# Fitting a minibinder to a DUF4286 protein

The target is a DUF4286 family protein from Phycisphaerales, or possibly one domain of it. The site of interest combines a helical face with a neighbouring β-strand, and the binder is a 68-residue miniprotein.

Target sequence: MSAQGPISLTVSPVAYTVIAETANSDSARAFSDWLLNGHIADVIRAGALSGSLVRIDTGDSQIYRFEVRYMFASDAAFRAYEAGPAASLRAEGIALFGPDSEHHVHFERTLGTVLNDSVRG

Starting binder: MKLFEYIKDVRYAFFRKAKDKKGREKLYVNGTLRNGRIAAVIFDLETDEYETVKVKSKAEFFEAIKAQ

In silico complex, binder last:
């Protein structure tokens, strides 16, 4: 790691990102509708500072890929979310969009520390 | 009106928590539709009430929120 440190040395925000993909247009609509109609707001109510939904261009019109990114104020804030409300919110998503569901969507998740937070509130 | 009925062809949507002038927590939601139009909603996180805001750009939306 280089000697380049972040401007803020006390607490860094955390980005929790979900990449979701399906080749089924009805499943993509159900998934994005679910996110927009409550789930993102629920995660924010549960501790996130913000949430975004982006449809990722794949170059293939038959592939629907989304990025959902939640910002948390700190690693501690994210751990509190994971230790409390995350389980029920995740269970809802698995029931609606998991492997045995009508609208199966494939998910990948990442967690990252923000290296530059000078433009964040 | 449900949020999804307002933003049906969303390519991008952004949800940000902030307080209004009276200290009430609001969820500010905006998105860019596939046809280029801006869709914006202000959602009250405690009451689940919301209103829609017609704006020409994301910048106009944020300025309107500041003027509250």

All structures and changes in binding here are computed, and none has been confirmed by measurement. Each mutant is built on the best design so far, the working design, and compared with it. Mutations are always in the binder.

## The binder's N-terminal loop and first strand

The starting binder has no reliable placement on the target, so its contacts are unknown. Which direction does binding move with Ala13→Val and Lys17→Glu in the first strand, plus Phe43→Leu in the third?

Prediction: downward. The mutant also lacks a dependable pose, so contacts offer no explanation, and the start remains the working design.

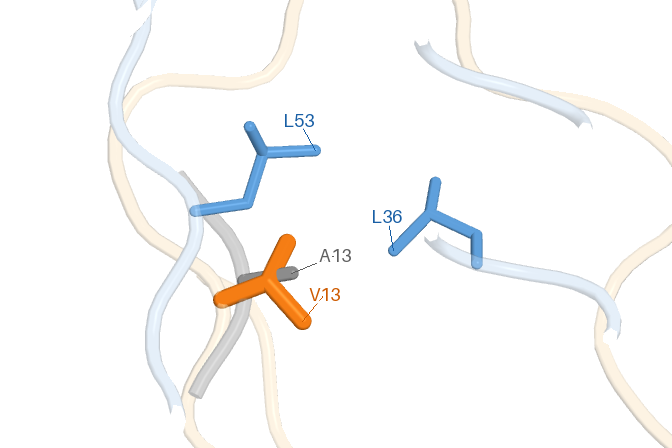
Ala13→Val with target Leu36 and Leu53; close-ups show old side chains in gray, new ones in orange and target residues in blue. Here and below, any dashes link polar atoms that lie close in one sampled model; some don't hold up in repeat predictions, and the text doesn't count them.

Is binding diminished when Lys17→Glu is paired with Leu3→Tyr in the N-terminal loop?

Prediction: yes, diminished, and the placement is still uncertain. Both mutants reverse the charge at position 17, but neither tests that change alone.

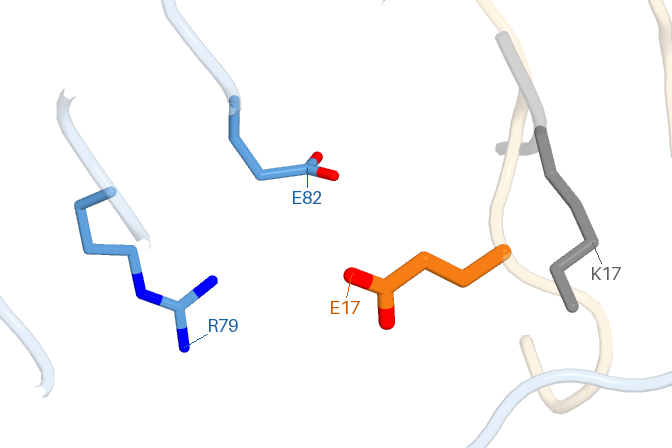
Lys17→Glu with target Arg79 and Glu82, the old binder overlaid on the new pose.

Binder Tyr6 sits in the same loop and Phe14 in the first strand, neither with known partners. Is Tyr6→Asn with Phe14→Asn a neutral change?

Prediction: no, it's highly beneficial, and both mutations enter the working design. The binder now settles against the target. Its Asn14 grazes target Gly51 and Ser52, while its Asn6 makes no lasting contact. Such light contact does not explain the gain; perhaps one or both aromatic rings hindered this arrangement.

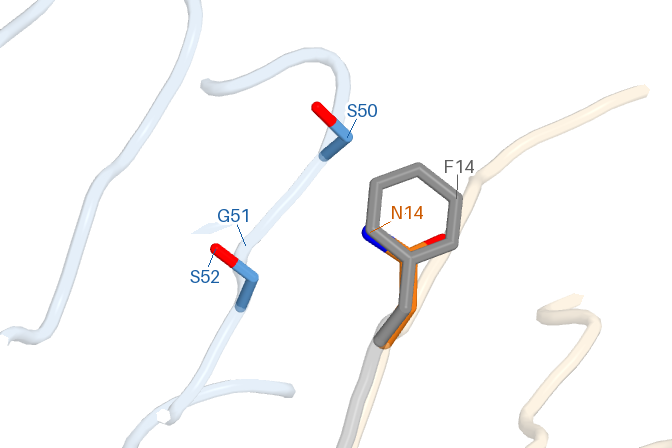
Phe14→Asn with target Ser50, Gly51 and Ser52.

Binder Tyr12 rests on target Val54. Binder Phe15 lies against target Leu36 and Ile40, and its backbone hydrogen-bonds to that of target Gly51. Which way does binding move with Tyr12→Glu and Phe15→Lys?

Prediction: sharply downward, with no trustworthy pose left. Charged side chains are probably poor substitutes for rings that cover hydrophobic surface, though the two effects cannot be separated.

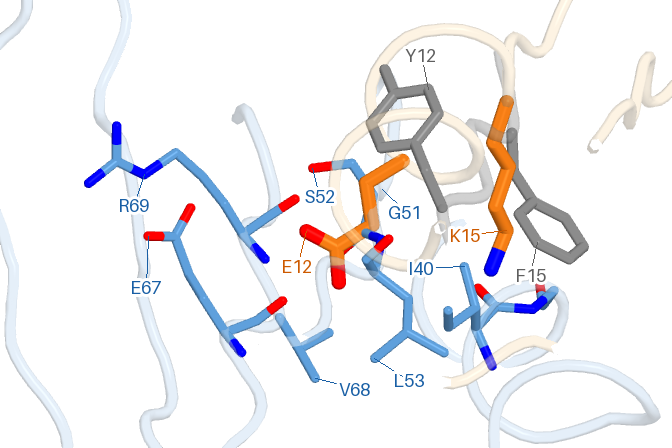
Phe15→Lys and Tyr12→Glu overlaid on the earlier pose, with target residues including Ile40, Gly51, Leu53 and Arg69.

## Loops beside the target's helix

In the binder's loops, Glu5 has no regular partner and Leu45 leans on target Arg45. Is binding diminished by Glu5→Gln with Leu45→Asp?

Prediction: yes, greatly, and the placement becomes unreliable. An aspartate near an arginine looks attractive, but leucine may better suit the arginine's nonpolar stem. Gln5 could also be responsible.

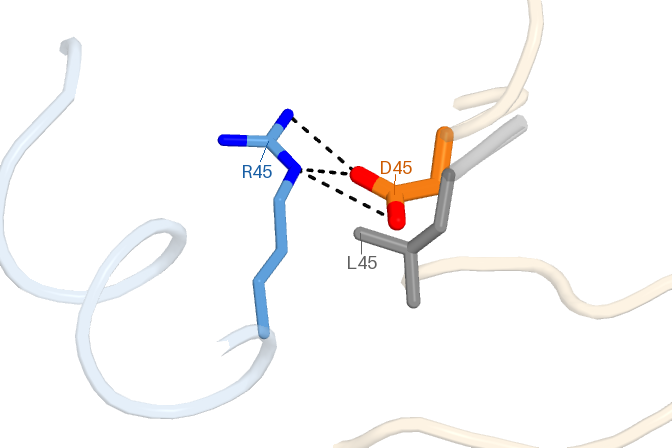
Leu45→Asp with target Arg45.

Binder Ile7 only brushes target Asp33. Is Ile7→Ala neutral for binding?

Prediction: no, it's beneficial, and Ala7 joins the working design. The alanine nestles against target Ser32 and Asp33. A smaller side chain makes fuller contact here, probably because it lets the loop approach the helix more closely.

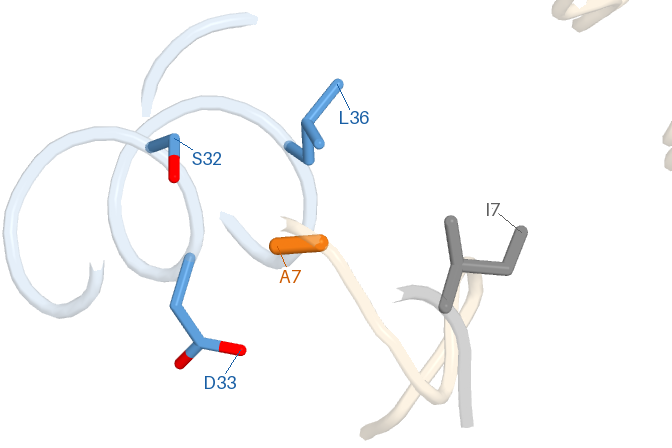
Ile7→Ala with target Ser32, Asp33 and Leu36, the old binder overlaid on the new pose.

Binder Leu3 and Phe4 both hydrogen-bond through their backbones to target Asn37, and Phe4 also covers target Leu36. Binder Leu45 now just skims target Arg45. Where does binding go with Leu3→Arg, Phe4→Ile and Leu45→Val?

Prediction: far downward, and the pose becomes doubtful. Losing the ring over target Leu36 may loosen the loop, but any of the three mutations could contribute.

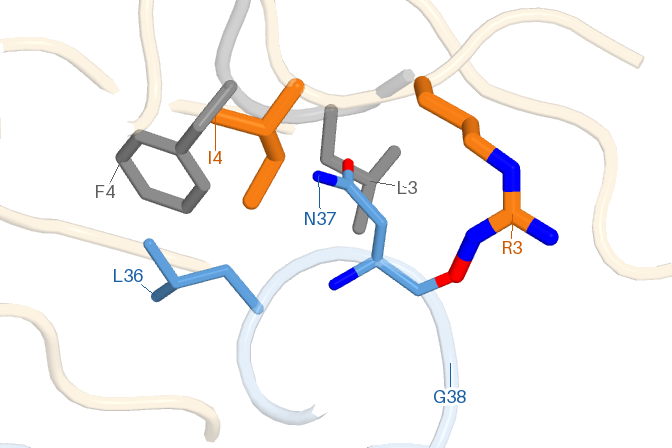
Phe4→Ile and Leu3→Arg with target Leu36, Asn37 and Gly38.

## Around the target's arginines

Binder Lys8 lightly touches target Arg29. Binder Arg11 pairs backbone to backbone with target Arg55, bringing like charges close. Binder Lys17 lies on target Ile44 and pairs with the backbone of target Leu49. Is binding diminished by Lys8→Glu, Arg11→Leu and Lys17→Arg?

Prediction: no, it is greatly enhanced, and all three are carried forward. Glu8 rests against target Arg29 and forms a salt bridge with it. Leu11 keeps the strand pairing without the like charge. Arg17 retains the lysine's contacts and adds a hydrogen bond to the backbone of target Ile44.

The backbones of binder Ala7 and Val10 also gain hydrogen bonds to target Arg55. Better charge matching is a plausible reason for the improvement, although no one mutation can take the credit.

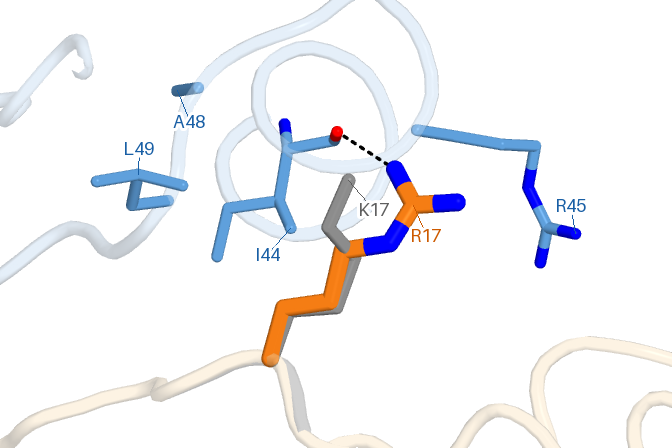
Lys17→Arg with target Ile44, Arg45, Ala48 and Leu49.

Binder Glu8 bridges to target Arg29, and Asp48, in the binder's fourth strand, bridges to target Arg45. Is Glu8→Asp with Asp48→Thr a neutral change?

Prediction: yes, about neutral, so the working design stands. Asp8 preserves the contact and the salt bridge, while Thr48 gives up its bridge and only grazes target Arg45. Either acid seems to serve at position 8, and the bridge from position 48 appears dispensable.

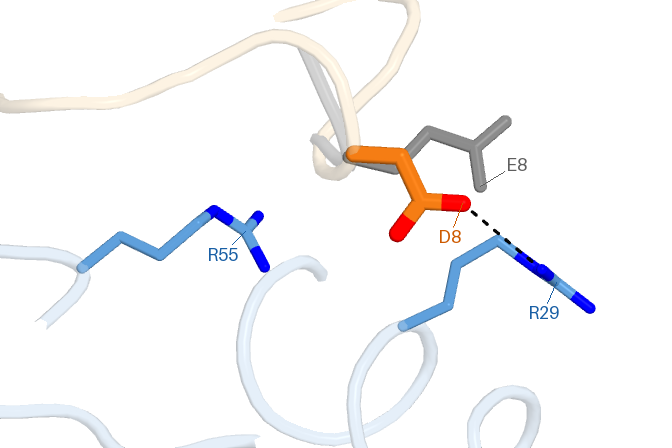
Glu8→Asp with target Arg29 and Arg55.

## The body of the binder

Ala64, in the binder's helix, has no persistent contact with the target. Which direction does binding move with Ala64→Val?

Prediction: nowhere; it stays essentially flat, and Ala64 is kept. Valine makes no contact either, which likely explains why its extra bulk matters so little.

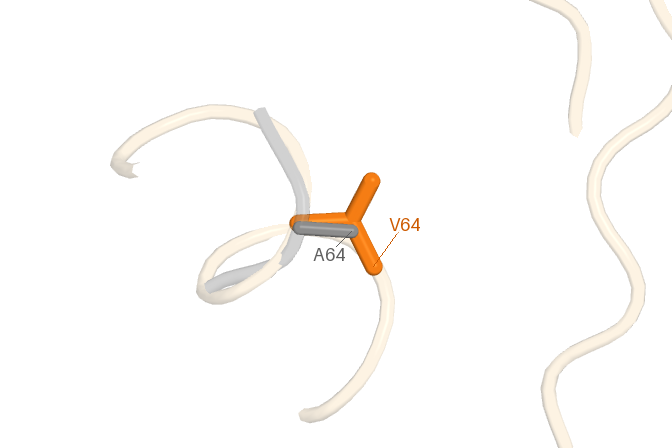
Ala64→Val, with no target residue near enough to draw.

Lys26 in the binder's second strand, and Ile38 and Ala39 in its third, also lack steady target partners. Is binding diminished by Lys26→Met, Ile38→Asn and Ala39→Leu?

Prediction: yes, severely. The new side chains stay off the target too. Binder Arg17 gains contact with target Leu49, but backbone hydrogen bonds disappear from binder Ala7 and Val10 to target Arg55, and from binder Leu45 to target Arg45. The mutations may disturb the fold that positions these loops.

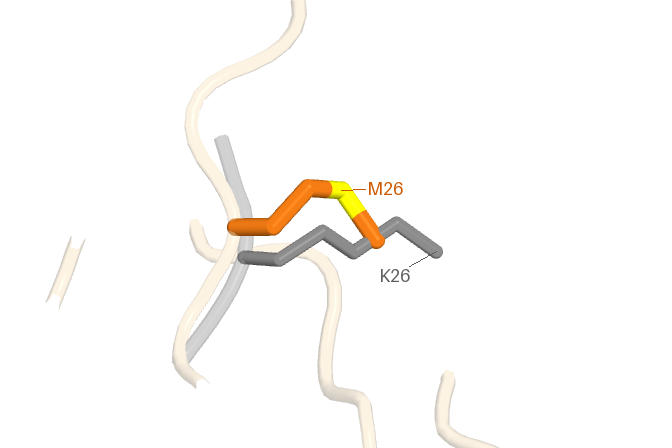
Lys26→Met, with no target residue within drawing range.

## Along the paired strands and their flanks

Binder Ala13 pairs through its backbone with target Leu53. Is Ala13→Leu neutral for binding?

Prediction: no, it's strongly detrimental. Leucine keeps the pairing and reaches target Leu36, but binder Val10 loses its own contact with that residue, and the hydrogen bonds from binder Ala7 and Val10 to target Arg55 vanish. The larger side chain seems to crowd out the loop, so an added hydrophobic contact can cost more than it brings.

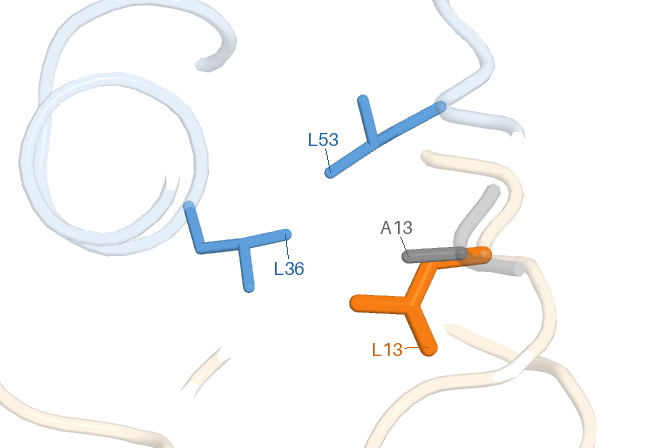
Ala13→Leu with target Leu36 and Leu53.

Farther along the binder's first strand, Ala18 has no consistent target contact. Which way does binding move with Ala18→Lys?

Prediction: it stays roughly level, and the working design is unchanged. Lysine finds no partner either, so its charge presumably has little to act on.

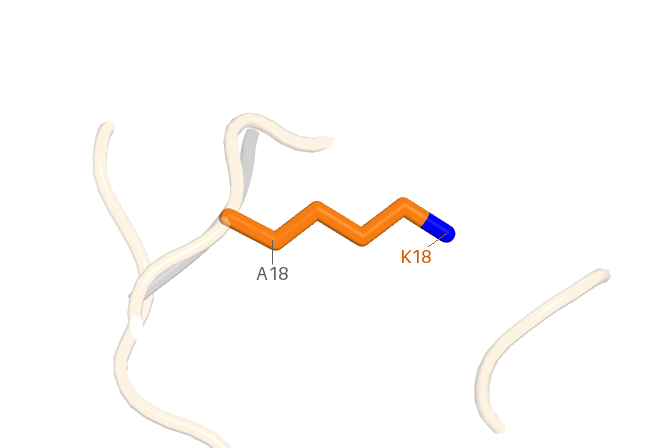
Ala18→Lys, with no target residue close enough to show.

Binder Phe4 covers target Leu36 and hydrogen-bonds to target Asn37, while binder Arg34, in a loop, sits near the like-charged target Arg55. Is binding diminished by Phe4→Lys with Arg34→Met?

Prediction: yes, substantially. Met34 leaves the target, and binder Lys4 and Asp9 form salt bridges with target Asp33 and Arg55, respectively. However, Phe4's contacts are gone, binder Lys2 loses its bridge to target Asp33, and binder Ala7 lifts off target Ser32 and Asp33. The new charge pairs apparently cannot replace a well-seated loop, though Met34's share is unknown.

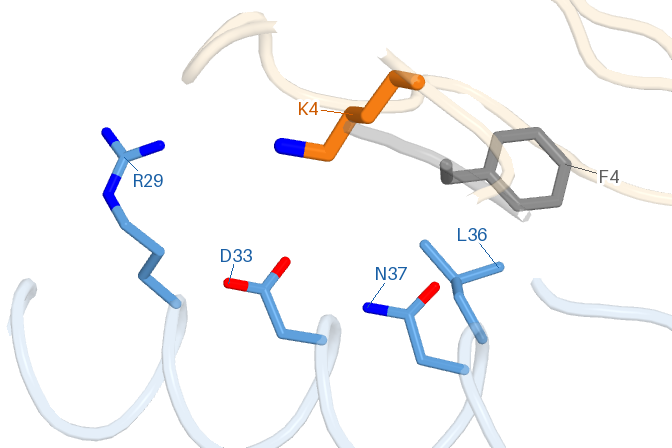
Phe4→Lys with target Arg29, Asp33, Leu36 and Asn37.

Binder Leu11 pairs with the backbone of target Arg55. Binder Phe15 pairs with target Gly51 and spans target Leu36, Ile40 and Ile44. Is Leu11→Asn with Phe15→Leu a neutral change?

Prediction: no, it's very detrimental. Both backbone pairings survive, but of the hydrophobic patch Leu15 reaches only target Ile40. Binder Ala7 and Val10 lose their bonds to target Arg55, while binder Arg16 gains contact with target Ser50 and binder Arg17 bonds to the backbone of target Ala48. Leucine may be too small for the patch, and asparagine, which is less suited to strands, may add to the loss.

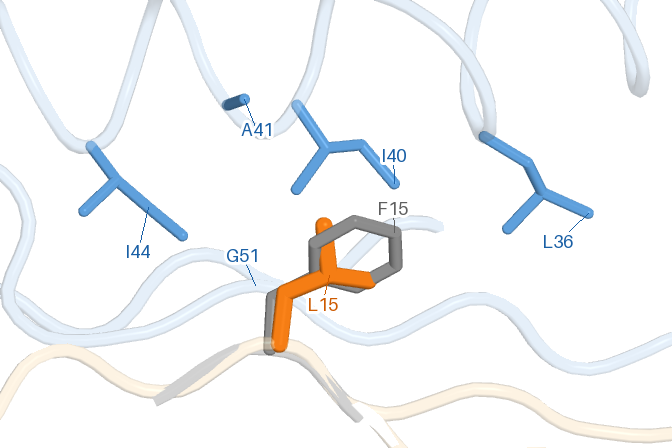
Phe15→Leu with target Leu36, Ile40, Ala41, Ile44 and Gly51.

Binder Ala7 touches target Ser32 and Asp33 and bonds to target Arg55. Binder Ala13 pairs with target Leu53, and binder Arg17 engages target Ile44 and Leu49. Where does binding go with Ala7→Arg, Ala13→Glu and Arg17→Pro?

Prediction: steeply downward, and the binder can no longer be placed with confidence. Each mutation is suspect: two put large, charged groups in apparently tight spaces, and proline lacks the backbone NH used in strand pairing.

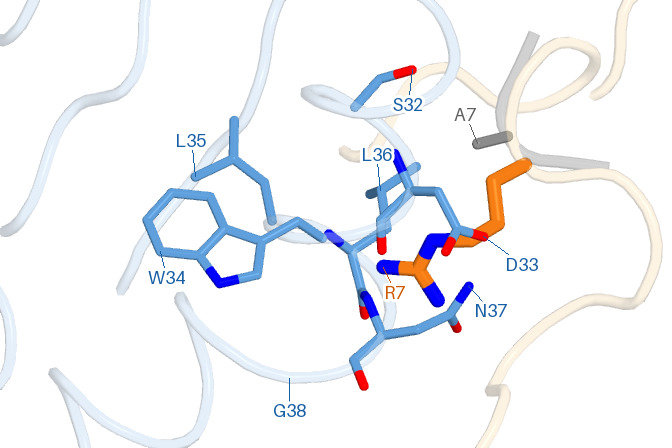
Ala7→Arg overlaid on the earlier pose, with target residues including Ser32, Asp33, Leu36 and Asn37.

Binder Leu11 pairs with target Arg55, binder Tyr12 rests on target Val54, and Leu27, in the binder's second strand, contacts target Ala41 and Ile44. Is binding diminished by Leu11→Trp, Tyr12→Gln and Leu27→Phe?

Prediction: yes, heavily. All three positions keep their partners, yet backbone hydrogen bonds are lost from binder Ala7 and Val10 to target Arg55, and from binder Leu45 to target Arg45. The altered shapes may shift the binder enough to break them, but the responsible mutation is unclear.

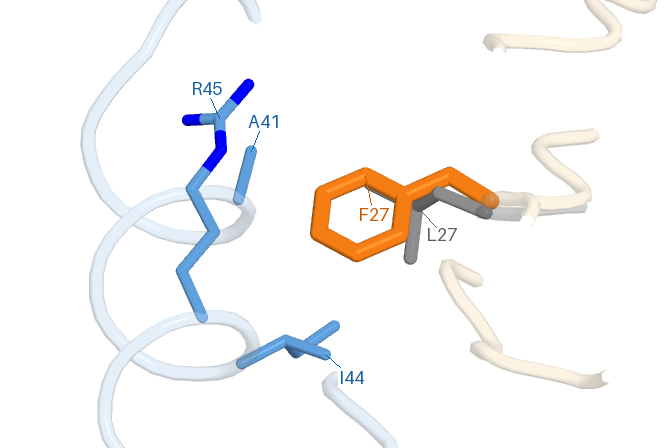
Leu27→Phe with target Ala41, Ile44 and Arg45.

## What this target wants

The best design carries Tyr6→Asn, Ile7→Ala, Lys8→Glu, Arg11→Leu, Phe14→Asn and Lys17→Arg. It is predicted to bind far better than the start, with a confidently modelled interface.

Final binder: MKLFENAEDVLYANFRRAKDKKGREKLYVNGTLRNGRIAAVIFDLETDEYETVKVKSKAEFFEAIKAQ

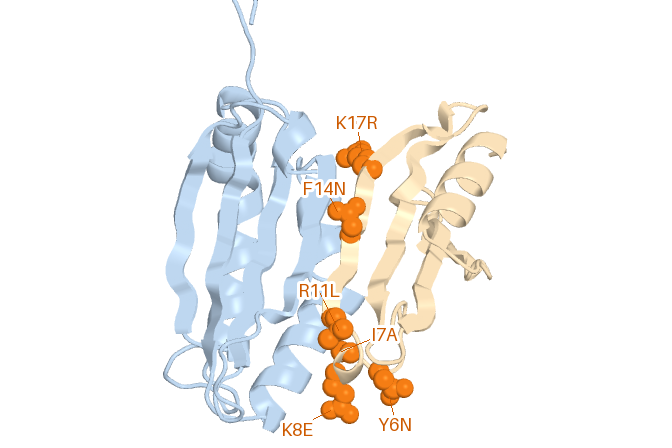
The final complex, with the target in pale blue, the binder in pale orange and side chains that differ from the start as orange spheres.

The predictions favor a binder strand whose positions 11, 13, 15 and 17 pair with the backbones of target Arg55, Leu53, Gly51 and Leu49. Hydrophobic side chains complete the fit: binder Phe15 across target Leu36, Ile40 and Ile44, binder Phe4 and Val10 on target Leu36, binder Tyr12 on target Val54, and binder Leu27 on target Ala41 and Ile44.

The clearest preferences, each from a single mutation, are for small alanines at binder positions 7 and 13. Evidence from combined mutations supports an acid at 8 facing target Arg29, an uncharged leucine at 11 beside target Arg55, arginine at 17, and asparagines at 6 and 14. Binder positions 18 and 64 tolerate the substitutions tried.

The predictions disfavor replacing the binder's rings at 4, 12 and 15, adding bulk at 7 or 13, and assuming that strand residues away from the target are free to change. The backbone hydrogen bonds from binder Ala7 and Val10 to target Arg55 are worth protecting, since their loss repeatedly accompanies much weaker predicted binding.